A binding site built from helices, with charged, polar and hydrophobic side chains side by side, poses a problem of compensation: a binder must cover the apolar surface while replacing the water it strips from the neighboring polar groups. The site examined here belongs to a lysozyme inhibitor LprI-like N-terminal domain-containing protein from Pseudomonadota, and its partner was a 72-residue minibinder.

Target sequence: MLLPCRANAQTAPNYDALYSACVDEHGPINNAVVEVCSNRVSERAKLEITRHYQAIHARLSADHPEDAAKFEESQKAWLKYRNTHCGLAGAYVGSPMYGYCPMKLNADRAAELRELNGE

Starting binder sequence: GALSELLAKFSGEFVRLQLSFAKPQVDPNDDAEVERQARDILENQEILTGETLSPEQFERYKQAIIEEIRAR

Predicted complex (target, then binder):
Amino acid sequence: MLLPCRANAQTAPNYDALYSACVDEHGPINNAVVEVCSNRVSERAKLEITRHYQAIHARLSADHPEDAAKFEESQKAWLKYRNTHCGLAGAYVGSPMYGYCPMKLNADRAAELRELNGE
Amino acid sequence: GALSELLAKFSGEFVRLQLSFAKPQVDPNDDAEVERQARDILENQEILTGETLSPEQFERYKQAIIEEIRAR
């Protein structure tokens, strides 16, 4: 009937699957493919992070502005963690980690904020 | 200049904090590393504000951040 194509099958990106599909499209994996596909997935994940962060922050600002400030501080702490951690991963594990590490953290954060935003 | 403009537009405190973290980890002679760090700083501001900079603004501000990283 009309609603058998249920919206819930389309509501959350699967970032691991998006990365794998990108790699499959580019042939044998190498550092250039990791960089391209990590960046593509990161761009998508960052858009989702931004959407959820702004929605949650706006609701908190309306109802509990002190909690909105705490939420902003938590997001700043997460951004600092991601950049510092992945900078070390790139420097000490290998240069593909400059893209791959933030992709994984962005995907995880997007999912975490998605849940907090009630999606 | 462009740096002063971006500090006024965004949370200048957090931009400066990110710059302080970039300095110990960035070889100022490695152009790819410097550009990567500058891009990360600027994209973090877009996430926090929800604003998307025009390509022209993004490039201007990115170059200002690159210059700041190299000057330190």
């Amino acid at each position: 009937m009309l609603l058998p194509c249920r919206a819930n099958a389309q509501t959350a990106p699967n970032y691991d699957a998006l990365y794998s599909a990108c790699v499959d499209e580019h042939g044998p994996i190498n550092n250039a493919v990791v960089e391209v596909c990590s960046n593509r997935v990161s761009e998508r994940a960052k858009l989702e992070i931004t959407r959820h962060y702004q929605a949650i922050h706006a609701r908190l600002s309306a109802d509990h502005p002190e909690d909105a400030a705490k939420f902003e501080e938590s997001q700043k702490a997460w951004l600092k963690y991601r950049n510092t951690h992945c900078g070390l991963a790139g420097a000490y594990v290998g240069s593909p980690m400059y893209g791959y590490c933030p992709m994984k953290l962005n995907a995880d954060r997007a999912a975490e904020l998605r849940e907090l935003n009630g999606e | 200049g462009a740096l002063s403009e971006l500090l006024a537009k965004f949370s200048g405190e957090f931009v400066r904090l990110q710059l302080s973290f970039a300095k110990p980890q960035v070889d100022p002679n490695d152009d790819a590393e410097v550009e990567r760090q500058a891009r990360d700083i600027l994209e973090n501001q877009e996430i926090l504000t929800g604003e998307t900079l025009s390509p022209e603004q993004f490039e201007r501000y990115k170059q200002a951040i690159i210059e700041e990283i190299r000057a330190r």

All structures and effects on binding came from computation, not experiment. Each mutant was made from, and compared with, the best design at that point, termed the parent. Changes always refer to the binder, which faced the target with its second and third helices.

## Mutant 1

Gln25→Asn/Ile47→Arg was predicted to destabilize the complex. In the parent, Gln25 of helix 2 only grazed target Thr84 and Gly87, whereas Ile47 of helix 3 lay against target Lys46 and made a backbone hydrogen bond to target Gln54. The mutant could not be placed reliably, and the effects of the changes were not separable.

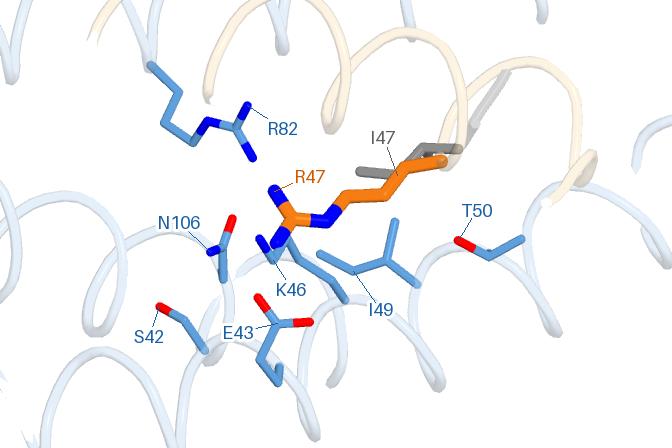
Ile47→Arg overlaid on the parent's pose near target Lys46, Ile49 and Thr50, with the old side chain gray, the new one orange and target residues blue. Throughout, dashed lines are the polar contacts of just the one model drawn; some don't hold up in repeat predictions, and the text doesn't count them.

## Mutant 2

Predicted affinity was lower for Asn44→Asp/Ile47→Arg. Asn44, in helix 3, had rested on target Leu79 and hydrogen-bonded to target Arg82. No dependable pose emerged, but an arginine beside target Lys46 might have been repelled.

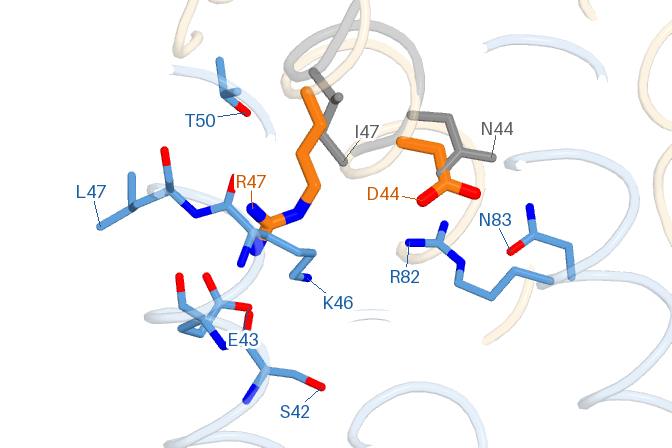
Asn44→Asp/Ile47→Arg overlaid on the parent's pose, with target Lys46, Thr50, Arg82 and Asn83.

## Mutant 3

Glu43→Leu, in helix 3, lowered predicted affinity. The binder's glutamate had formed a salt bridge with target Lys46 while lying near the target's own Glu43. The new pose was uncertain, but losing the bridge probably outweighed any relief from like-charge repulsion.

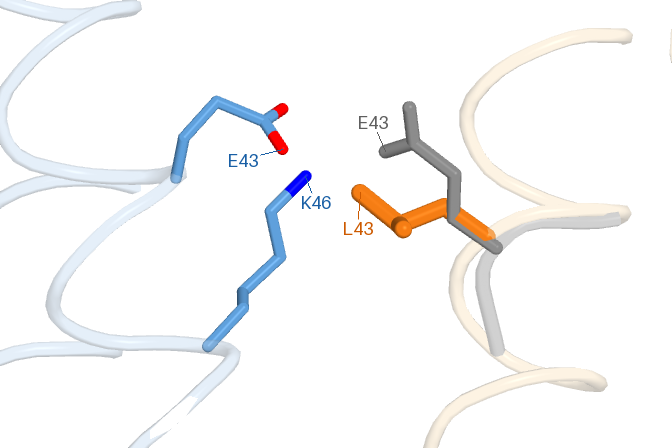
Binder Glu43→Leu overlaid on the parent's pose, beside target Glu43 and Lys46.

## Mutant 4

Arg36→Met was predicted to be destabilizing. Arg36, early in helix 3, had leaned on target Tyr98. Methionine lacks the flat, cationic group that suits an aromatic ring, a possible explanation that the unresolved pose could not confirm.

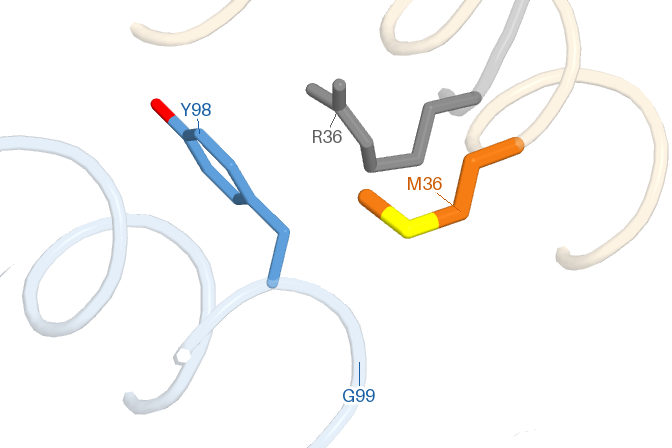
Arg36→Met, with target Tyr98 and Gly99.

## Mutant 5

Asn44→Asp alone was predicted to stabilize the complex and was carried forward. Aspartate stayed against target Leu79, turned the hydrogen bond with target Arg82 into a salt bridge, and hydrogen-bonded to target Asn83. It apparently supplied a complementary charge with little alteration in shape. Mutant 2 differed from this design only by Arg47, which implicated that arginine in the earlier loss.

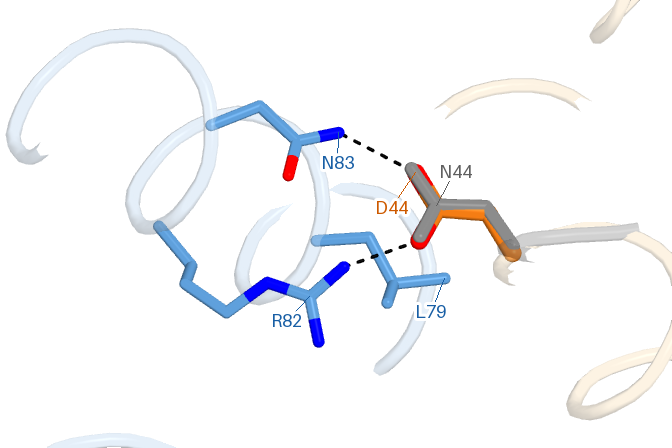
Asn44→Asp, with target Leu79, Arg82 and Asn83.

## Mutant 6

With Asp44→Tyr, predicted affinity was much lower. The change removed the carboxylate that had engaged target Arg82 and Asn83, and no reliable pose was found. The bulky neutral ring may also have crowded this position.

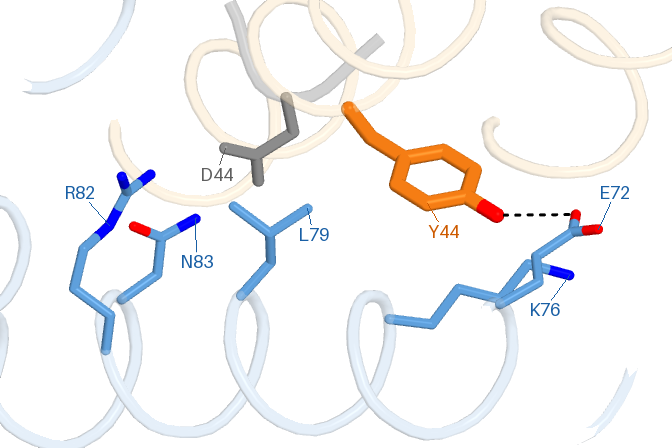
Asp44→Tyr, with target Lys76, Leu79, Arg82 and Asn83.

## Mutant 7

Gly50→His was predicted to destabilize the complex strongly. Gly50, in the loop after helix 3, had only brushed target Thr50 and Gln54, and the mutant's placement was uncertain. Such light contact did not explain the loss; the loop may have needed glycine's small size or backbone freedom.

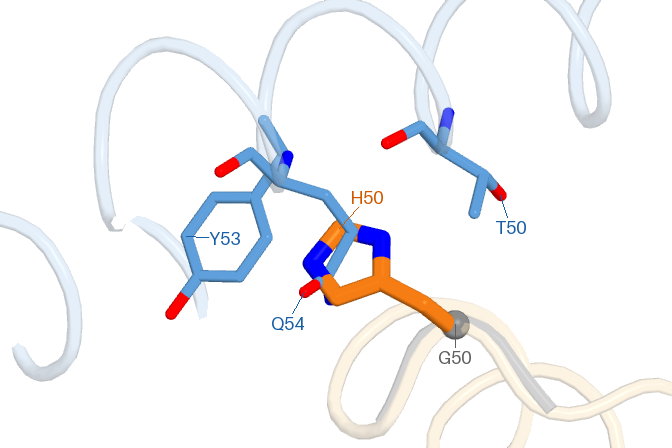
Gly50→His overlaid on the parent's pose, near target Thr50, Tyr53 and Gln54.

## Mutant 8

Glu46→Asp gave a lower predicted affinity. Either side chain at this helix 3 position made only marginal contact with target Thr50, but elsewhere binder Arg36 came away from target Tyr98. The effect seemed indirect, perhaps reflecting aspartate's weaker preference for helices.

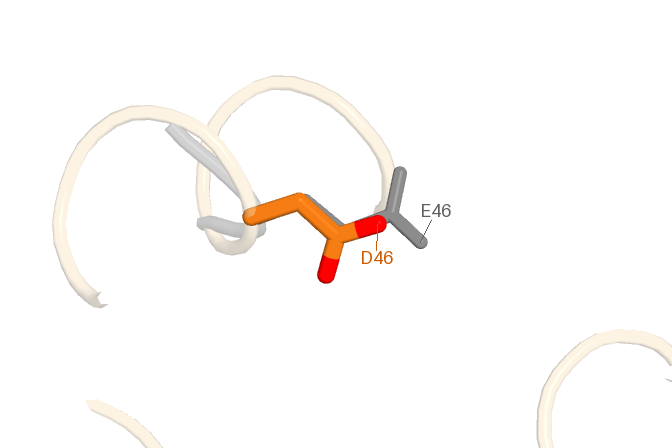
Glu46→Asp, with no target residue near enough to be drawn.

## Mutant 9

Predicted affinity fell with Phe14→Leu. The phenyl ring, on helix 2, had spanned target Lys76 and Leu79, whereas leucine reached only Lys76. The smaller side chain presumably left part of this apolar patch uncovered.

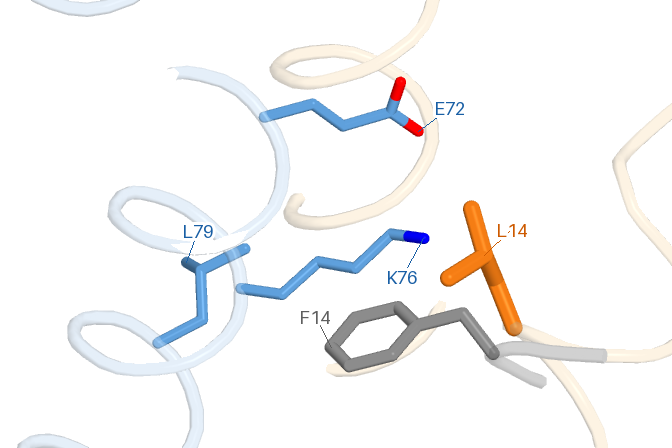
Phe14→Leu, with target Glu72, Lys76 and Leu79.

## Mutant 10

For Glu43→Gln, a large destabilization was predicted. Glutamine resembles glutamate in shape but cannot form its salt bridge with target Lys46. Although the pose was undetermined, this result and the earlier leucine both suggested that the charge mattered.

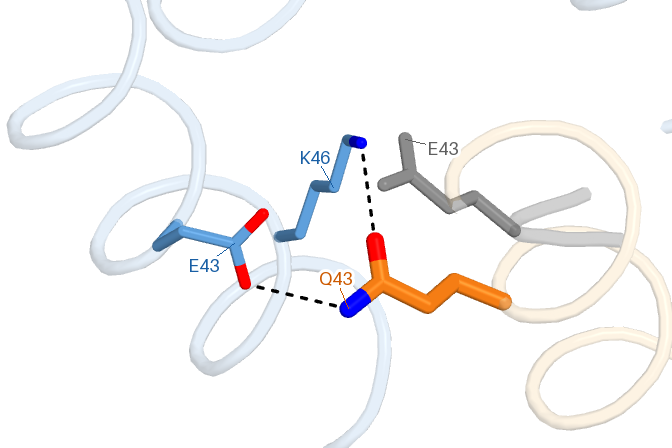
Binder Glu43→Gln, with target Glu43 and Lys46.

## Mutant 11

With Leu17→Asp, predicted affinity was much higher, and this mutant became the parent. Leu17, in helix 2, had made no persistent contact with the target, whereas aspartate formed a salt bridge with target Lys80. The gain plausibly came from giving an idle position a charge complementary to the nearby lysine.

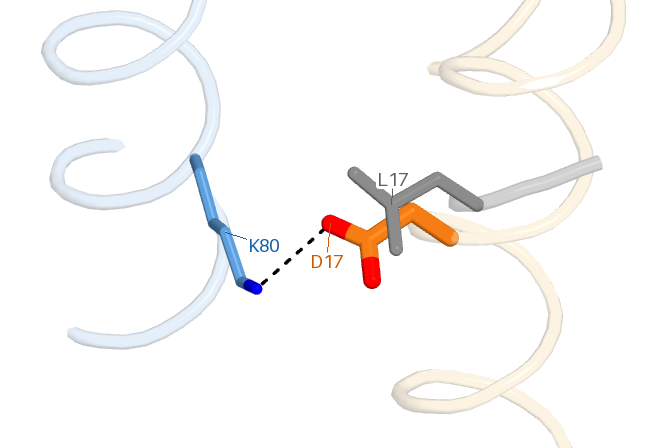
Leu17→Asp, with target Lys80.

## Mutant 12

Phe14→Glu/Asp44→Lys was predicted to destabilize the complex severely. It removed the ring covering target Lys76 and Leu79 and reversed the charge facing target Arg82. Either change could have been costly, and no trustworthy pose was obtained.

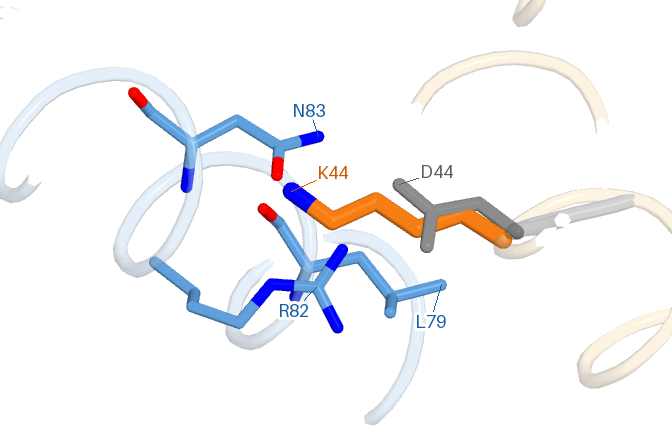
Asp44→Lys overlaid on the parent's pose, with target Leu79, Arg82 and Asn83.

## Mutant 13

Phe14→Trp/Ile47→Ala lowered predicted affinity. Tryptophan only skimmed target Leu79, and alanine kept neither of isoleucine's contacts with target Lys46 and Gln54. The binder shifted, separating its Asp17 from target Lys80 and its Glu33 from target Tyr98. The larger ring, the shortened side chain, or both may have unsettled the fit.

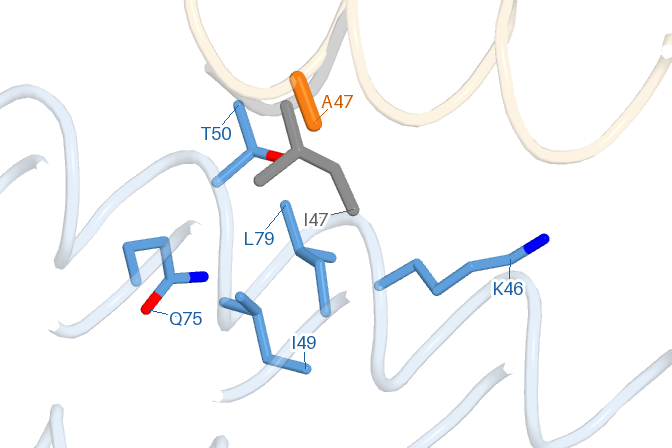
Ile47→Ala, with target Lys46, Ile49, Thr50 and Leu79.

## Mutant 14

Gln18→Leu raised predicted affinity and was retained. Glutamine at this helix 2 position had scarcely reached target Asn83, while leucine settled against target Lys80. Lysine carries its charge on a hydrocarbon stem, which probably offered leucine an apolar surface.

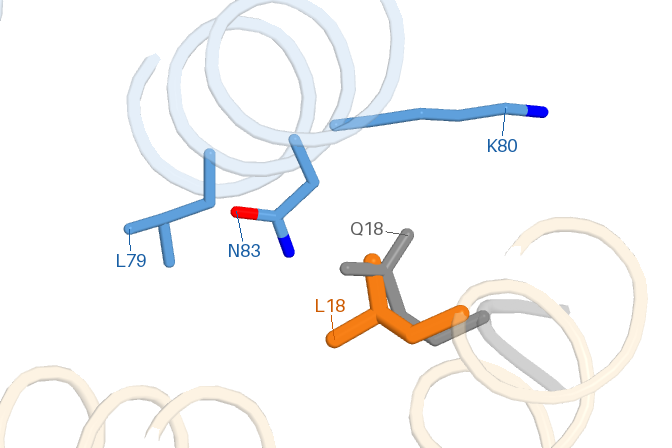
Gln18→Leu, with target Leu79, Lys80 and Asn83.

## Mutant 15

Predicted affinity dropped sharply for Phe21→Ser/Arg39→His. In this parent, Phe21 of helix 2 lay on target Thr84; serine had no lasting target contact, nor did either residue at position 39 in helix 3. Binder Asp40 and Glu43 gained packing against target Asn83 and Lys46, respectively, but binder Phe14, Asp17 and Glu33 lost their respective contacts with target Leu79, Lys80 and Tyr98. Removing the ring may have loosened the interface, although His39 could also have contributed.

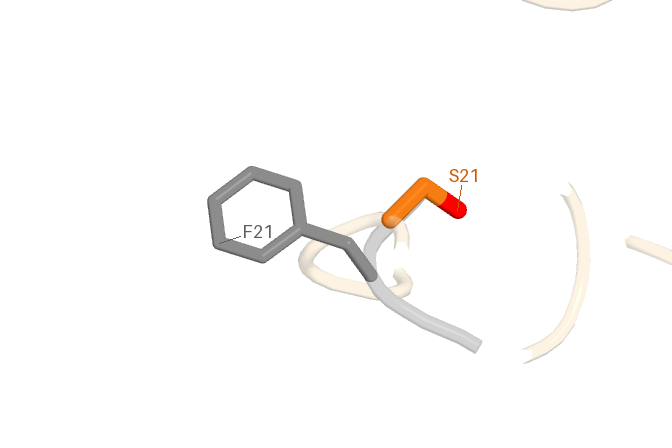
Phe21→Ser, with the parent overlaid on the mutant's pose and no target residue near enough to be drawn.

## Mutant 16

Phe14→Asp/Phe21→His was predicted to be strongly destabilizing. Asp14 formed a salt bridge with target Lys76 in place of the ring's packing, and His21 met target Asn83 instead of Thr84. The binder moved: its Asp17 and Leu18 left target Lys80, Leu18 reached target Leu79, and Arg36 met target Asn39. Binder Glu33 left target Tyr98 and approached the like-charged target Glu35. The new salt bridge evidently did not compensate for this rearrangement.

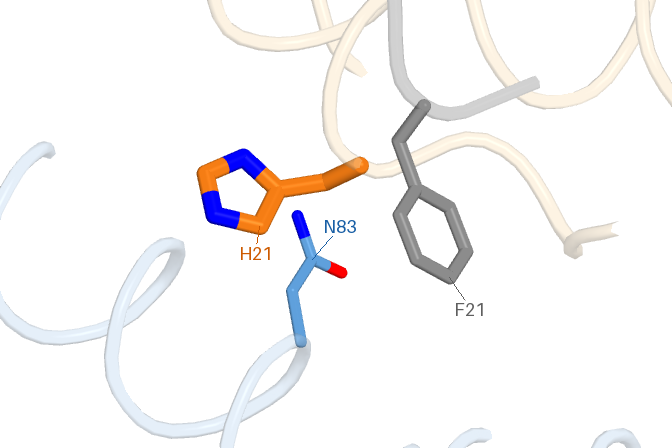
Phe21→His near target Asn83, with the parent overlaid on the mutant's pose.

## Mutant 17

Phe21→Leu/Asp40→Glu was predicted to stabilize the complex, and both changes were kept. Leu21 lay against target Lys80 instead of Thr84, and binder Phe14 also gained contact with that lysine. In helix 3, Glu40 preserved aspartate's salt bridge with target Lys46 and, probably through its extra length, also paired with and rested against target Arg82. Neither change was tested alone.

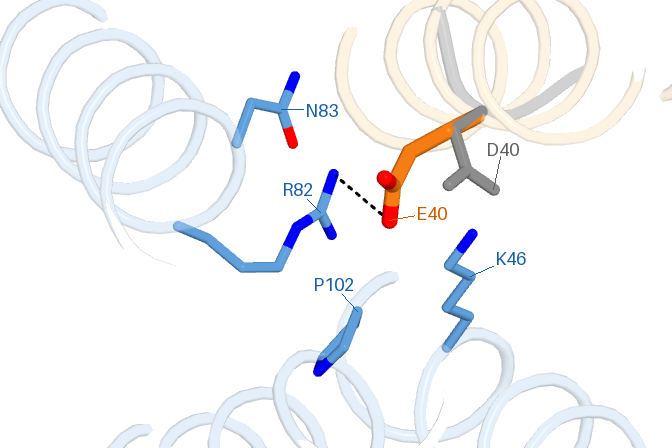
Asp40→Glu, with target Lys46, Arg82, Asn83 and Pro102.

## Preferences of the site

Mutant 17 was the best design overall, with a predicted affinity far higher than that of the starting binder and a confidently modelled interface. It carried Leu17→Asp/Gln18→Leu/Phe21→Leu/Asp40→Glu/Asn44→Asp.

Final binder sequence: GALSELLAKFSGEFVRDLLSLAKPQVDPNDDAEVERQAREILEDQEILTGETLSPEQFERYKQAIIEEIRAR

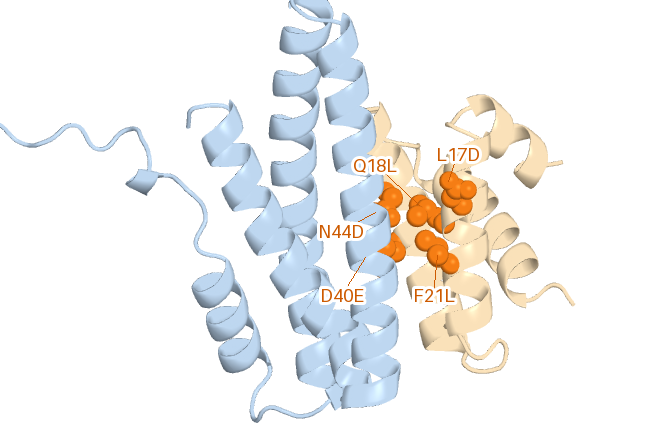
The final complex, with the target pale blue, the binder pale orange and side chains that differ from the start as orange spheres.

The predictions favored carboxylates facing the target's basic residues: binder Asp17 toward Lys80, Glu40 toward Lys46 and Arg82, Glu43 toward Lys46, and Asp44 toward Arg82. They also favored hydrophobic side chains over target Leu79 and the neighboring lysines. Binder Phe14 covered target Lys76, Leu79 and Lys80, binder Leu18 and Leu21 met target Lys80, and binder Ile47 lay on target Lys46. Binder Leu48, never varied, sat among target Tyr53, Gln75, Lys76 and Leu79. Farther along the interface, binder Arg36 engaged target Glu35, Asn39 and Tyr98, and binder Gln25 hydrogen-bonded to the backbone of target Asn83.

In the binder, the predictions disfavored neutral residues at 43, tyrosine at 44, aspartate at 46, arginine at 47 and histidine in place of Gly50. Every mutant that replaced Phe14 or put a polar residue at 21 also had lower predicted affinity, although most carried a second change. Overall, the models preferred acidic groups added around an intact hydrophobic contact surface.